Mutating a nanobody against a Shewanellaceae STAS domain protein

The target is a STAS domain-containing protein from Shewanellaceae.

Target sequence: MAEFQNYNNYCKVTGRLARQDVVTLWPKQDTLLAAEVELMDLSALEFIDSSGIAFLFHLVEQQQQANKPLKLINPAEQLQPLIALYNLQTLFSEA

Starting nanobody, numbered sequentially along the chain rather than by an antibody scheme: QVQLVESGGGLVQAGGSLRLSCAASGFGSGIIAMHWYRQAPGKEREWVAAIIADDGFTHYADSVKGRFTISRDNAKNTVYLQMNSLKPEDTAVYYCNVLGQPPGGPLRFYWGQGTQVTVSS

Modelled complex:
Amino acid sequence: MAEFQNYNNYCKVTGRLARQDVVTLWPKQDTLLAAEVELMDLSALEFIDSSGIAFLFHLVEQQQQANKPLKLINPAEQLQPLIALYNLQTLFSEA
Amino acid sequence: QVQLVESGGGLVQAGGSLRLSCAASGFGSGIIAMHWYRQAPGKEREWVAAIIADDGFTHYADSVKGRFTISRDNAKNTVYLQMNSLKPEDTAVYYCNVLGQPPGGPLRFYWGQGTQVTVSS
């Protein structure tokens, strides 16, 4: 189960962000990010699927609407095949 | 050229039903997920439901779970929202949204123009 650990201006996402996790997390989305967070660190994210991808983009969009742009950084090495599979390269290249 | 066209909004009495449609064009096979959002007067836009393109799995906000059903016609790239047991608090503009990457375009959210749903008590 993914956890969102806030540290000053960034949030470290750990664990797994898959279909079943997203079912639990999406209704609670307003509690996941502290007000000052600008960066989401994915270095400890072990797994993500299409539901998880949709959820991360939803969080980015929500923060954009609130004029608090959120940047995704440091995808873990094990995520590289999934980044390629789901065409997520542009999510990180805007850094 | 990306286009999202919503339809099916209207006025309905509490307890009634409506079905919203959104026809998405210009994405080819580049859709990751399709969504419905809504915005009530004076409130922030809120997520309602999502359907994942590759496996058809669905997600719902707690406020609509059990009453609303999202579905998709893959052949037409059309997403639907069946809204049952409508309540006055469901009154909002409903927006279609696609997370996808059209050919030659960026991967991002693409929004429709919205369709009004009004539920009278």
């Amino acid at each position: 189960m993914a956890e969102f650990q806030n540290y000053n201006n960034y949030c470290k996402v750990t664990g797994r962000l898959a279909r079943q996790d997203v079912v639990t997390l999406w209704p609670k989305q307003d509690t996941l990010l502290a007000a000052e967070v600008e960066l989401m660190d994915l270095s400890a994210l072990e797994f993500i699927d299409s539901s998880g991808i949709a959820f991360l983009f939803h969080l980015v969009e929500q923060q954009q609407q609130a004029n608090k742009p959120l940047k995704l950084i440091n995808p873990a090495e094990q995520l590289q095949p999934l980044i390629a599979l789901y065409n997520l390269q542009t999510l990180f290249s805007e850094a | 050229q990306v286009q999202l066209v919503e339809s099916g909004g209207g006025l309905v009495q509490a307890g009634g039903s409506l079905r919203l449609s959104c026809a998405a064009s210009g994405f080819g096979s580049g859709i990751i997920a399709m969504h419905w959002y809504r915005q009530a007067p004076g409130k922030e836009r809120e997520w309602v439901a999502a359907i994942i393109a590759d496996d058809g799995f669905t997600h719902y906000a707690d406020s609509v779970k059990g009453r609303f059903t999202i579905s998709r016609d893959n052949a037409k790239n059309t997403v639907y929202l069946q809204m049952n047991s409508l309540k006055p608090e469901d009154t909002a503009v409903y927006y279609c949204n696609v997370l996808g990457q059209p050919p030659g375009g960026p991967l991002r959210f693409y929004w429709g123009q919205g369709t009004q749903v009004t539920v009278s008590s």

All structures and binding effects here are computed predictions, and none has been measured.

Round 1 tries I52->L in the binder's CDR2, where the isoleucine rests against target S50 and S51. With this mutation, the binder is predicted to bind less avidly, so I52 stays. The variant has no reliable pose from which to read contacts. The two side chains are the same size, so the position of the branch may matter here.

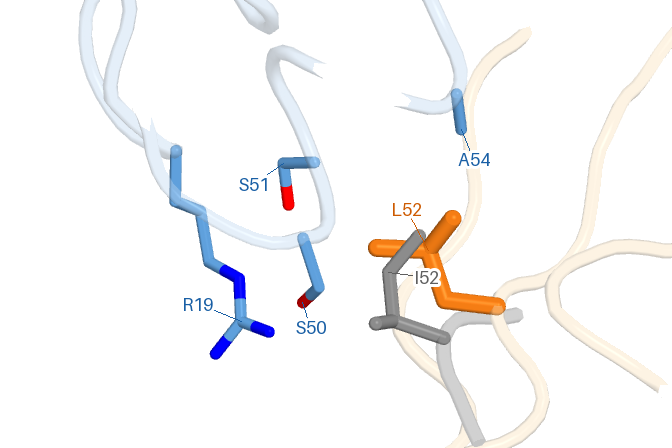
I52->L, with the old side chain in gray, the new one in orange, and target R19, S50, S51 and A54 in blue. In every panel, a dashed line is a polar contact in that particular model; only those that persist from model to model count as bonds in the text.

Round 2 makes G105->E in CDR3, at a glycine with no lasting target contact. The prediction suggests much better binding, and this becomes the working design. E105 itself only grazes target N87, but binder Q101 gains a hydrogen bond to the backbone of target L85, and binder I32 meets target A54. Binder Y37 also moves from target H58 to E61, and binder I52 leaves target S50. Replacing a flexible glycine may favor a loop shape that seats other residues better.

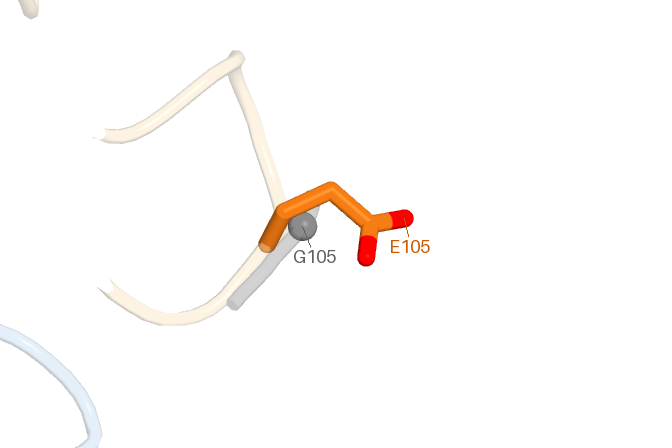
G105->E, with the old binder laid onto the new pose and no target residue near enough to draw.

Round 3 tests P103->E, at another CDR3 position without a steady contact. The mutation is predicted to weaken binding and is dropped. The glutamate finds no partner, binder I32 loses target A54, and binder Y37 returns to target H58. Proline restricts the backbone, so it may help shape the loop without touching the target.

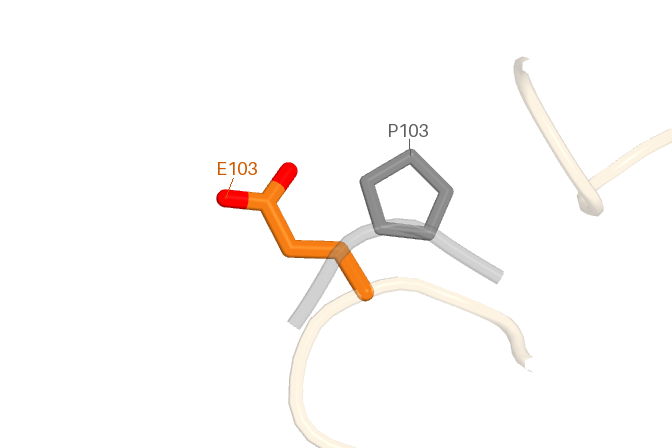
P103->E, with no target residue near enough to draw.

Round 4 introduces L107->I in CDR3. The leucine lies against target F57, Y86 and L88, and forms a backbone-to-backbone hydrogen bond with that tyrosine. Predicted affinity is far lower than for the working design, so L107 stays. Isoleucine keeps target F57 and L88 but loses both interactions with Y86, and the bond from binder Q101 to target L85 goes too. Branching next to the backbone probably fits this hydrophobic patch poorly.

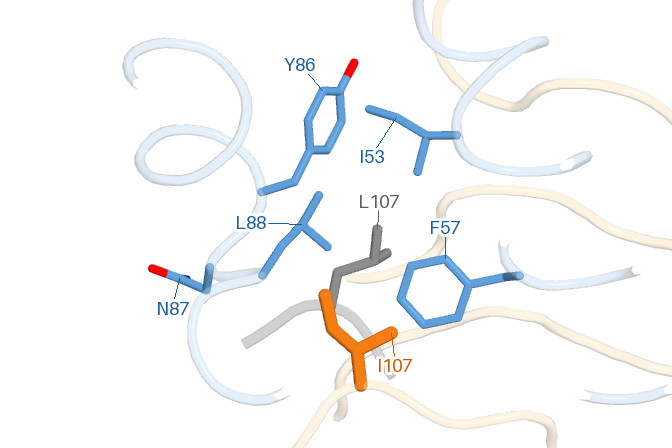
L107->I beside target I53, F57, Y86, N87 and L88.

Round 5 tries Q101->L, replacing the CDR3 glutamine that bonds to the backbone of target L85 and leans on target Y86. The binder is now expected to hold the target less tightly, and the glutamine is kept. Leucine still touches target Y86, but its side chain cannot form a hydrogen bond, which likely accounts for the loss.

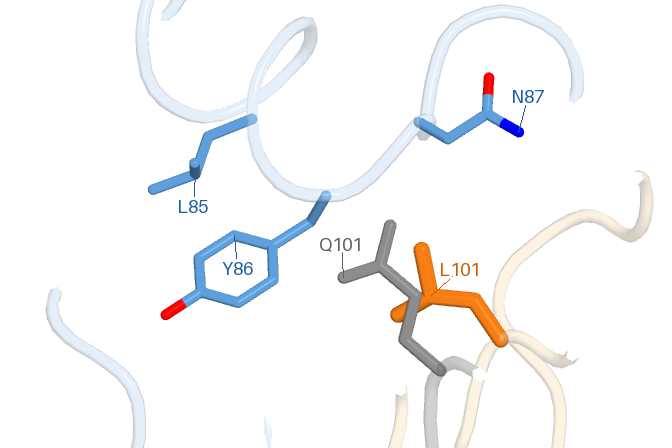
Q101->L beside target L85, Y86 and N87.

Round 6 makes L107->T, putting a small polar residue where leucine meets target F57, Y86 and L88. Modelling suggests poorer binding, so it is set aside. Threonine still touches target F57 and L88 and hydrogen bonds to the backbone of target Y86 and N87, while its own backbone bonds to target N87 and T90. These bonds may soften the cost relative to isoleucine, but they apparently do not repay the lost packing against target Y86 and the broken bond from binder Q101.

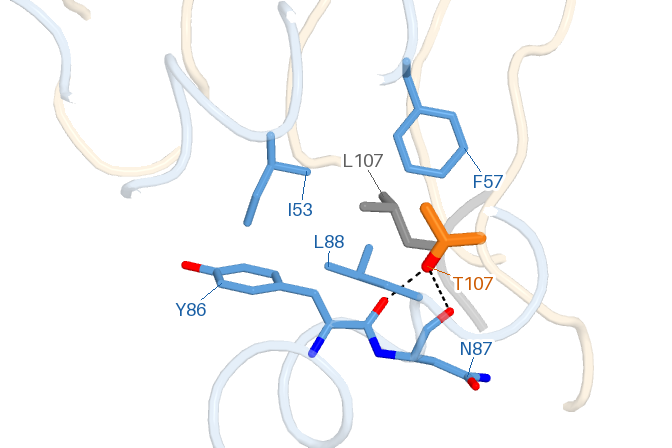
L107->T beside target I53, F57, Y86, N87 and L88.

Round 7 tests P106->N, at a CDR3 proline that sits against target N87. The mutation strengthens predicted binding and joins G105->E in the working design. Asparagine keeps the same contact, while framework residue Y37 of the binder gains a hydrogen bond to target Q62. An amide may suit the polar neighbor better, or releasing the proline's constraint may let the binder settle differently.

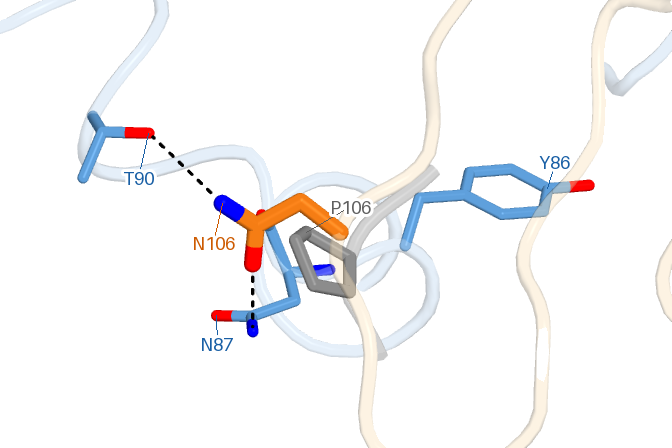
P106->N beside target Y86, N87 and T90.

Round 8 introduces F109->M in CDR3, where the ring contacts target F57 and E61. Computed affinity is lower than for the working design, which keeps F109. Methionine reaches the same two residues, but binder I32 loses target A54, and binder Y37 trades target E61 and Q62 for H58. A rigid aromatic ring probably covers this helix surface better than a flexible chain.

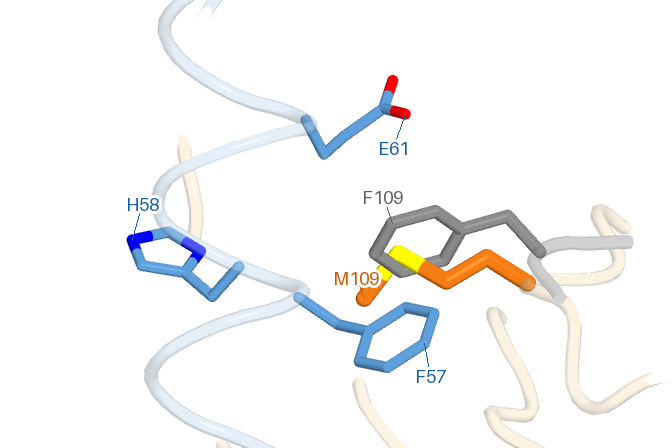
F109->M beside target F57, H58 and E61.

Round 9 tries F57->A. This is the binder's own F57, in CDR2, and it touches target V23. With alanine there, the binder is predicted to bind more avidly, and the mutation is carried forward. A57 makes no steady contact. Binder H35 gains target H58, while binder Y37 leaves target E61 and binder D54 loses its hydrogen bond to target S50. Removing the bulky ring might let the rest of the surface fit better, though the contacts give no clear explanation.

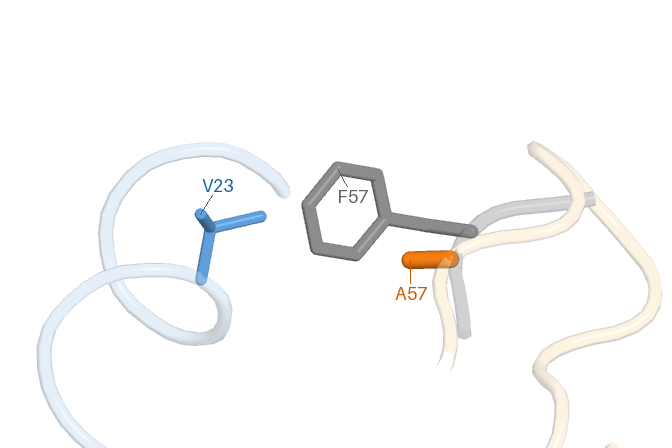
Binder F57->A beside target V23.

Round 10 revisits L107->I on the updated working design, where the leucine contacts target F57 and Y86 and retains its backbone bond to the latter. The calculation suggests much poorer binding, so leucine remains. This time isoleucine preserves those interactions and adds target L88, although binder H35 loses target H58. The contacts do not explain so large a drop, but the repeated result points to side chain shape.

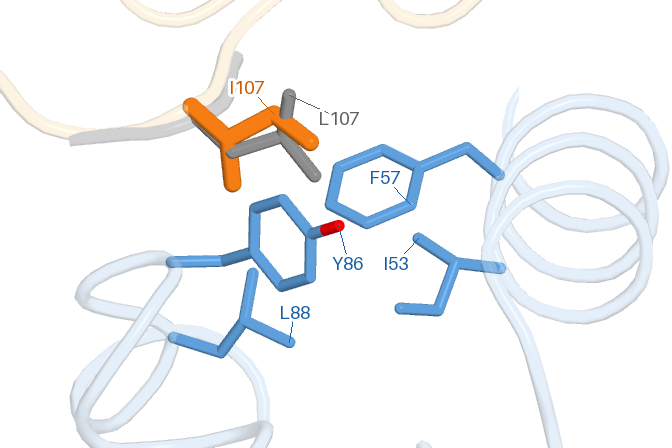
L107->I beside target I53, F57, Y86 and L88.

Round 11 makes L107->F, offering a larger, aromatic side chain to the leucine's partners, target F57 and Y86. This greatly weakens predicted binding and is discarded. Phenylalanine touches target F57 and L88 but loses Y86 along with the backbone bond. Farther away, binder H35 comes off target W26 and H58, so the ring may be too bulky to fit without shifting the binder.

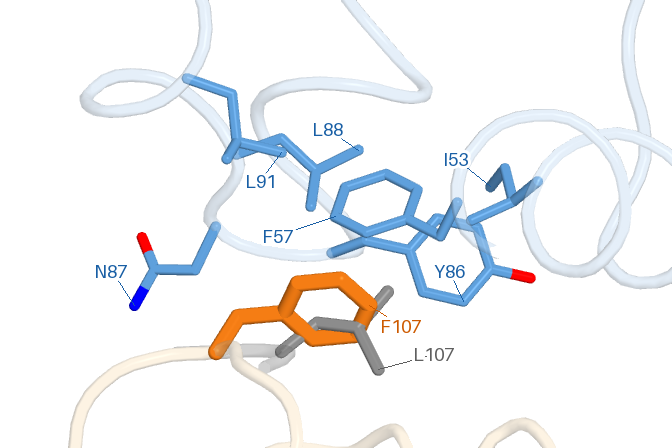
L107->F beside target I53, F57, Y86, N87, L88 and L91.

Round 12 tests L107->R, placing a positive charge where leucine meets target F57 and Y86. Expected affinity is far below that of the working design, which stays as it is. No dependable pose emerges. A long, charged side chain is probably costly to bury among these largely nonpolar residues.

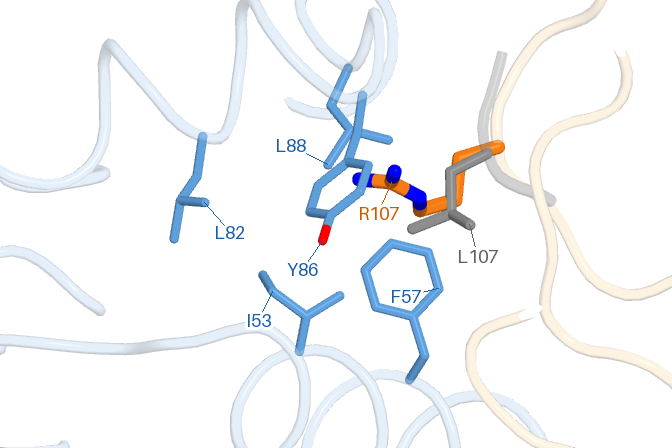
L107->R laid onto the earlier design's pose, with target I53, F57, L82, Y86 and L88.

Round 13 introduces Q101->I, at the glutamine that touches target Y86 and bonds to the backbone of target L85. The binder is predicted to bind far less avidly, and Q101 stays. Like leucine, isoleucine keeps the tyrosine contact without the hydrogen bond, and here binder H35 also loses target H58. Together, the two variants suggest that hydrophobic contact cannot replace the amide.

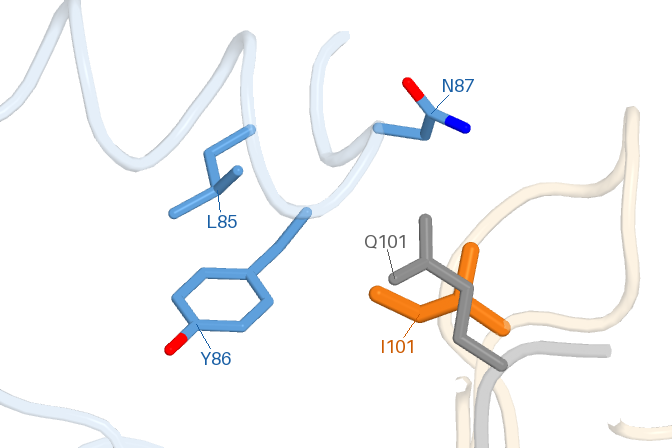
Q101->I beside target L85, Y86 and N87.

Round 14 tries L99->G, removing a CDR3 side chain that rests on target A54 and F57. Modelling suggests much poorer binding, so the leucine is retained. The variant cannot be placed on the target with confidence. Glycine likely leaves a gap in the hydrophobic contact and may also loosen the base of the loop.

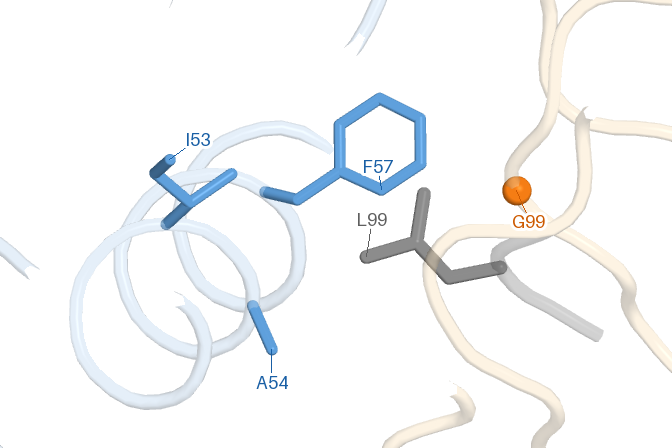
L99->G beside target I53, A54 and F57.

Round 15 makes E105->Q, taking the charge off the binder glutamate that brushes target N87. Predicted binding is essentially unchanged, and the working design keeps E105. Glutamine only skims target Y86 and N87. The gain in round 2 therefore probably owes more to replacing glycine than to adding a negative charge.

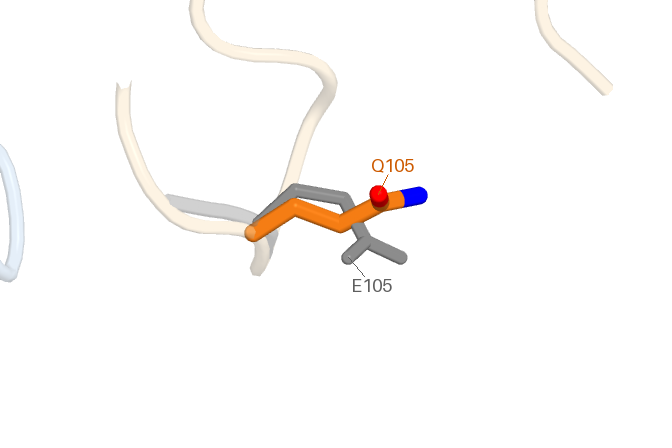
E105->Q, with no target residue near enough to draw.

Round 16 tests H35->R in CDR1, where the histidine nestles against target W26 and H58. Modelled affinity is far lower than for the working design, so H35 stays. Arginine hydrogen bonds to target H58 but gives up the packing on both rings, and binder W47 loses target Q62. A compact ring seems to suit this aromatic spot better than a long, charged chain.

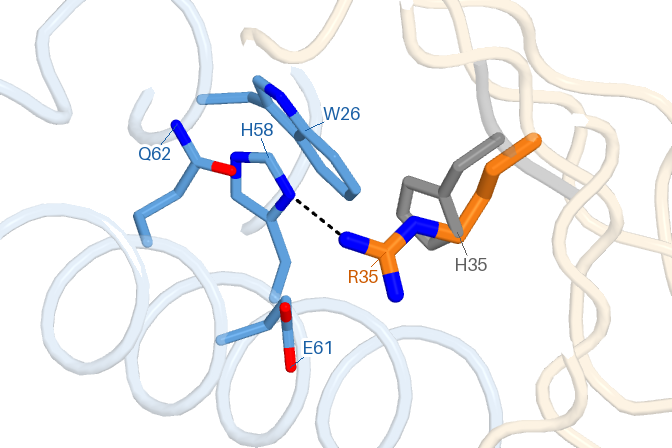
H35->R beside target W26, H58, E61 and Q62.

Round 17 introduces L99->T, swapping the leucine on target A54 and F57 for a shorter, polar residue. The binder is expected to bind less avidly, and the mutation is not kept. Threonine holds target F57 but misses A54, and the salt bridge between binder D55 and target R19 disappears. Retaining part of the packing may be why it costs less than glycine.

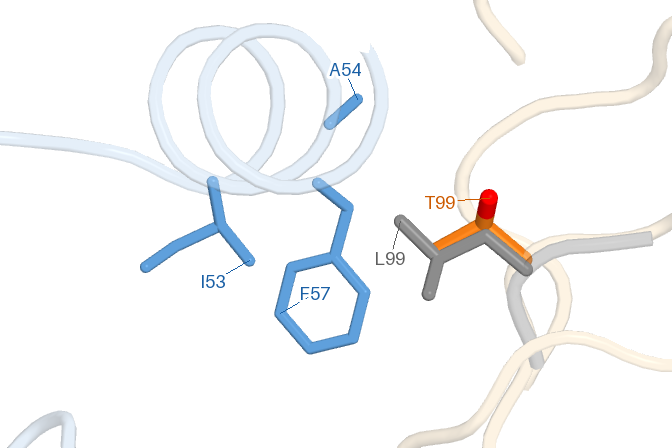
L99->T beside target I53, A54 and F57.

The best design overall is F57->A/G105->E/P106->N. It is predicted to bind far better than the starting nanobody, and its interface is modelled with confidence.

Final sequence: QVQLVESGGGLVQAGGSLRLSCAASGFGSGIIAMHWYRQAPGKEREWVAAIIADDGATHYADSVKGRFTISRDNAKNTVYLQMNSLKPEDTAVYYCNVLGQPPGENLRFYWGQGTQVTVSS

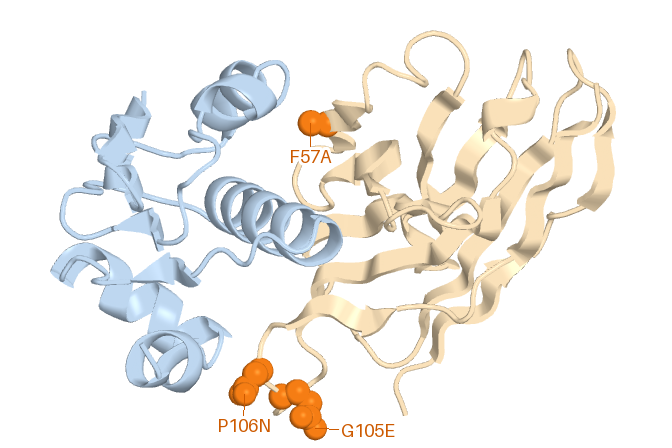
The whole final complex, with the target in pale blue, the binder in pale orange, and the side chains that differ from the start as orange spheres.

Against this target, the predictions favor a CDR3 that covers target A54, F57 and Y86 with hydrophobic side chains of the right shape: leucine at binder position 99, leucine at 107 and phenylalanine at 109. Position 107 looks especially selective, since even isoleucine is predicted to be costly. The predictions also favor glutamine at binder position 101 to bond with the backbone of target L85, histidine at 35 against target W26 and H58, and isoleucine over leucine at 52. Binder W47 on target W26, binder W111 on target E61 and the salt bridge from binder D55 to target R19 also feature in the modelled interface, though none was tested by mutation.

The predicted gains lie at lightly engaged binder positions: glutamate or glutamine rather than glycine at 105, asparagine rather than proline at 106, and alanine rather than phenylalanine at 57. The predictions argue against arginine at 35 or 107, smaller residues at 99, and aliphatic replacements at 101. They also favor keeping P103, a reminder that a loop residue can matter without any steady contact with the target.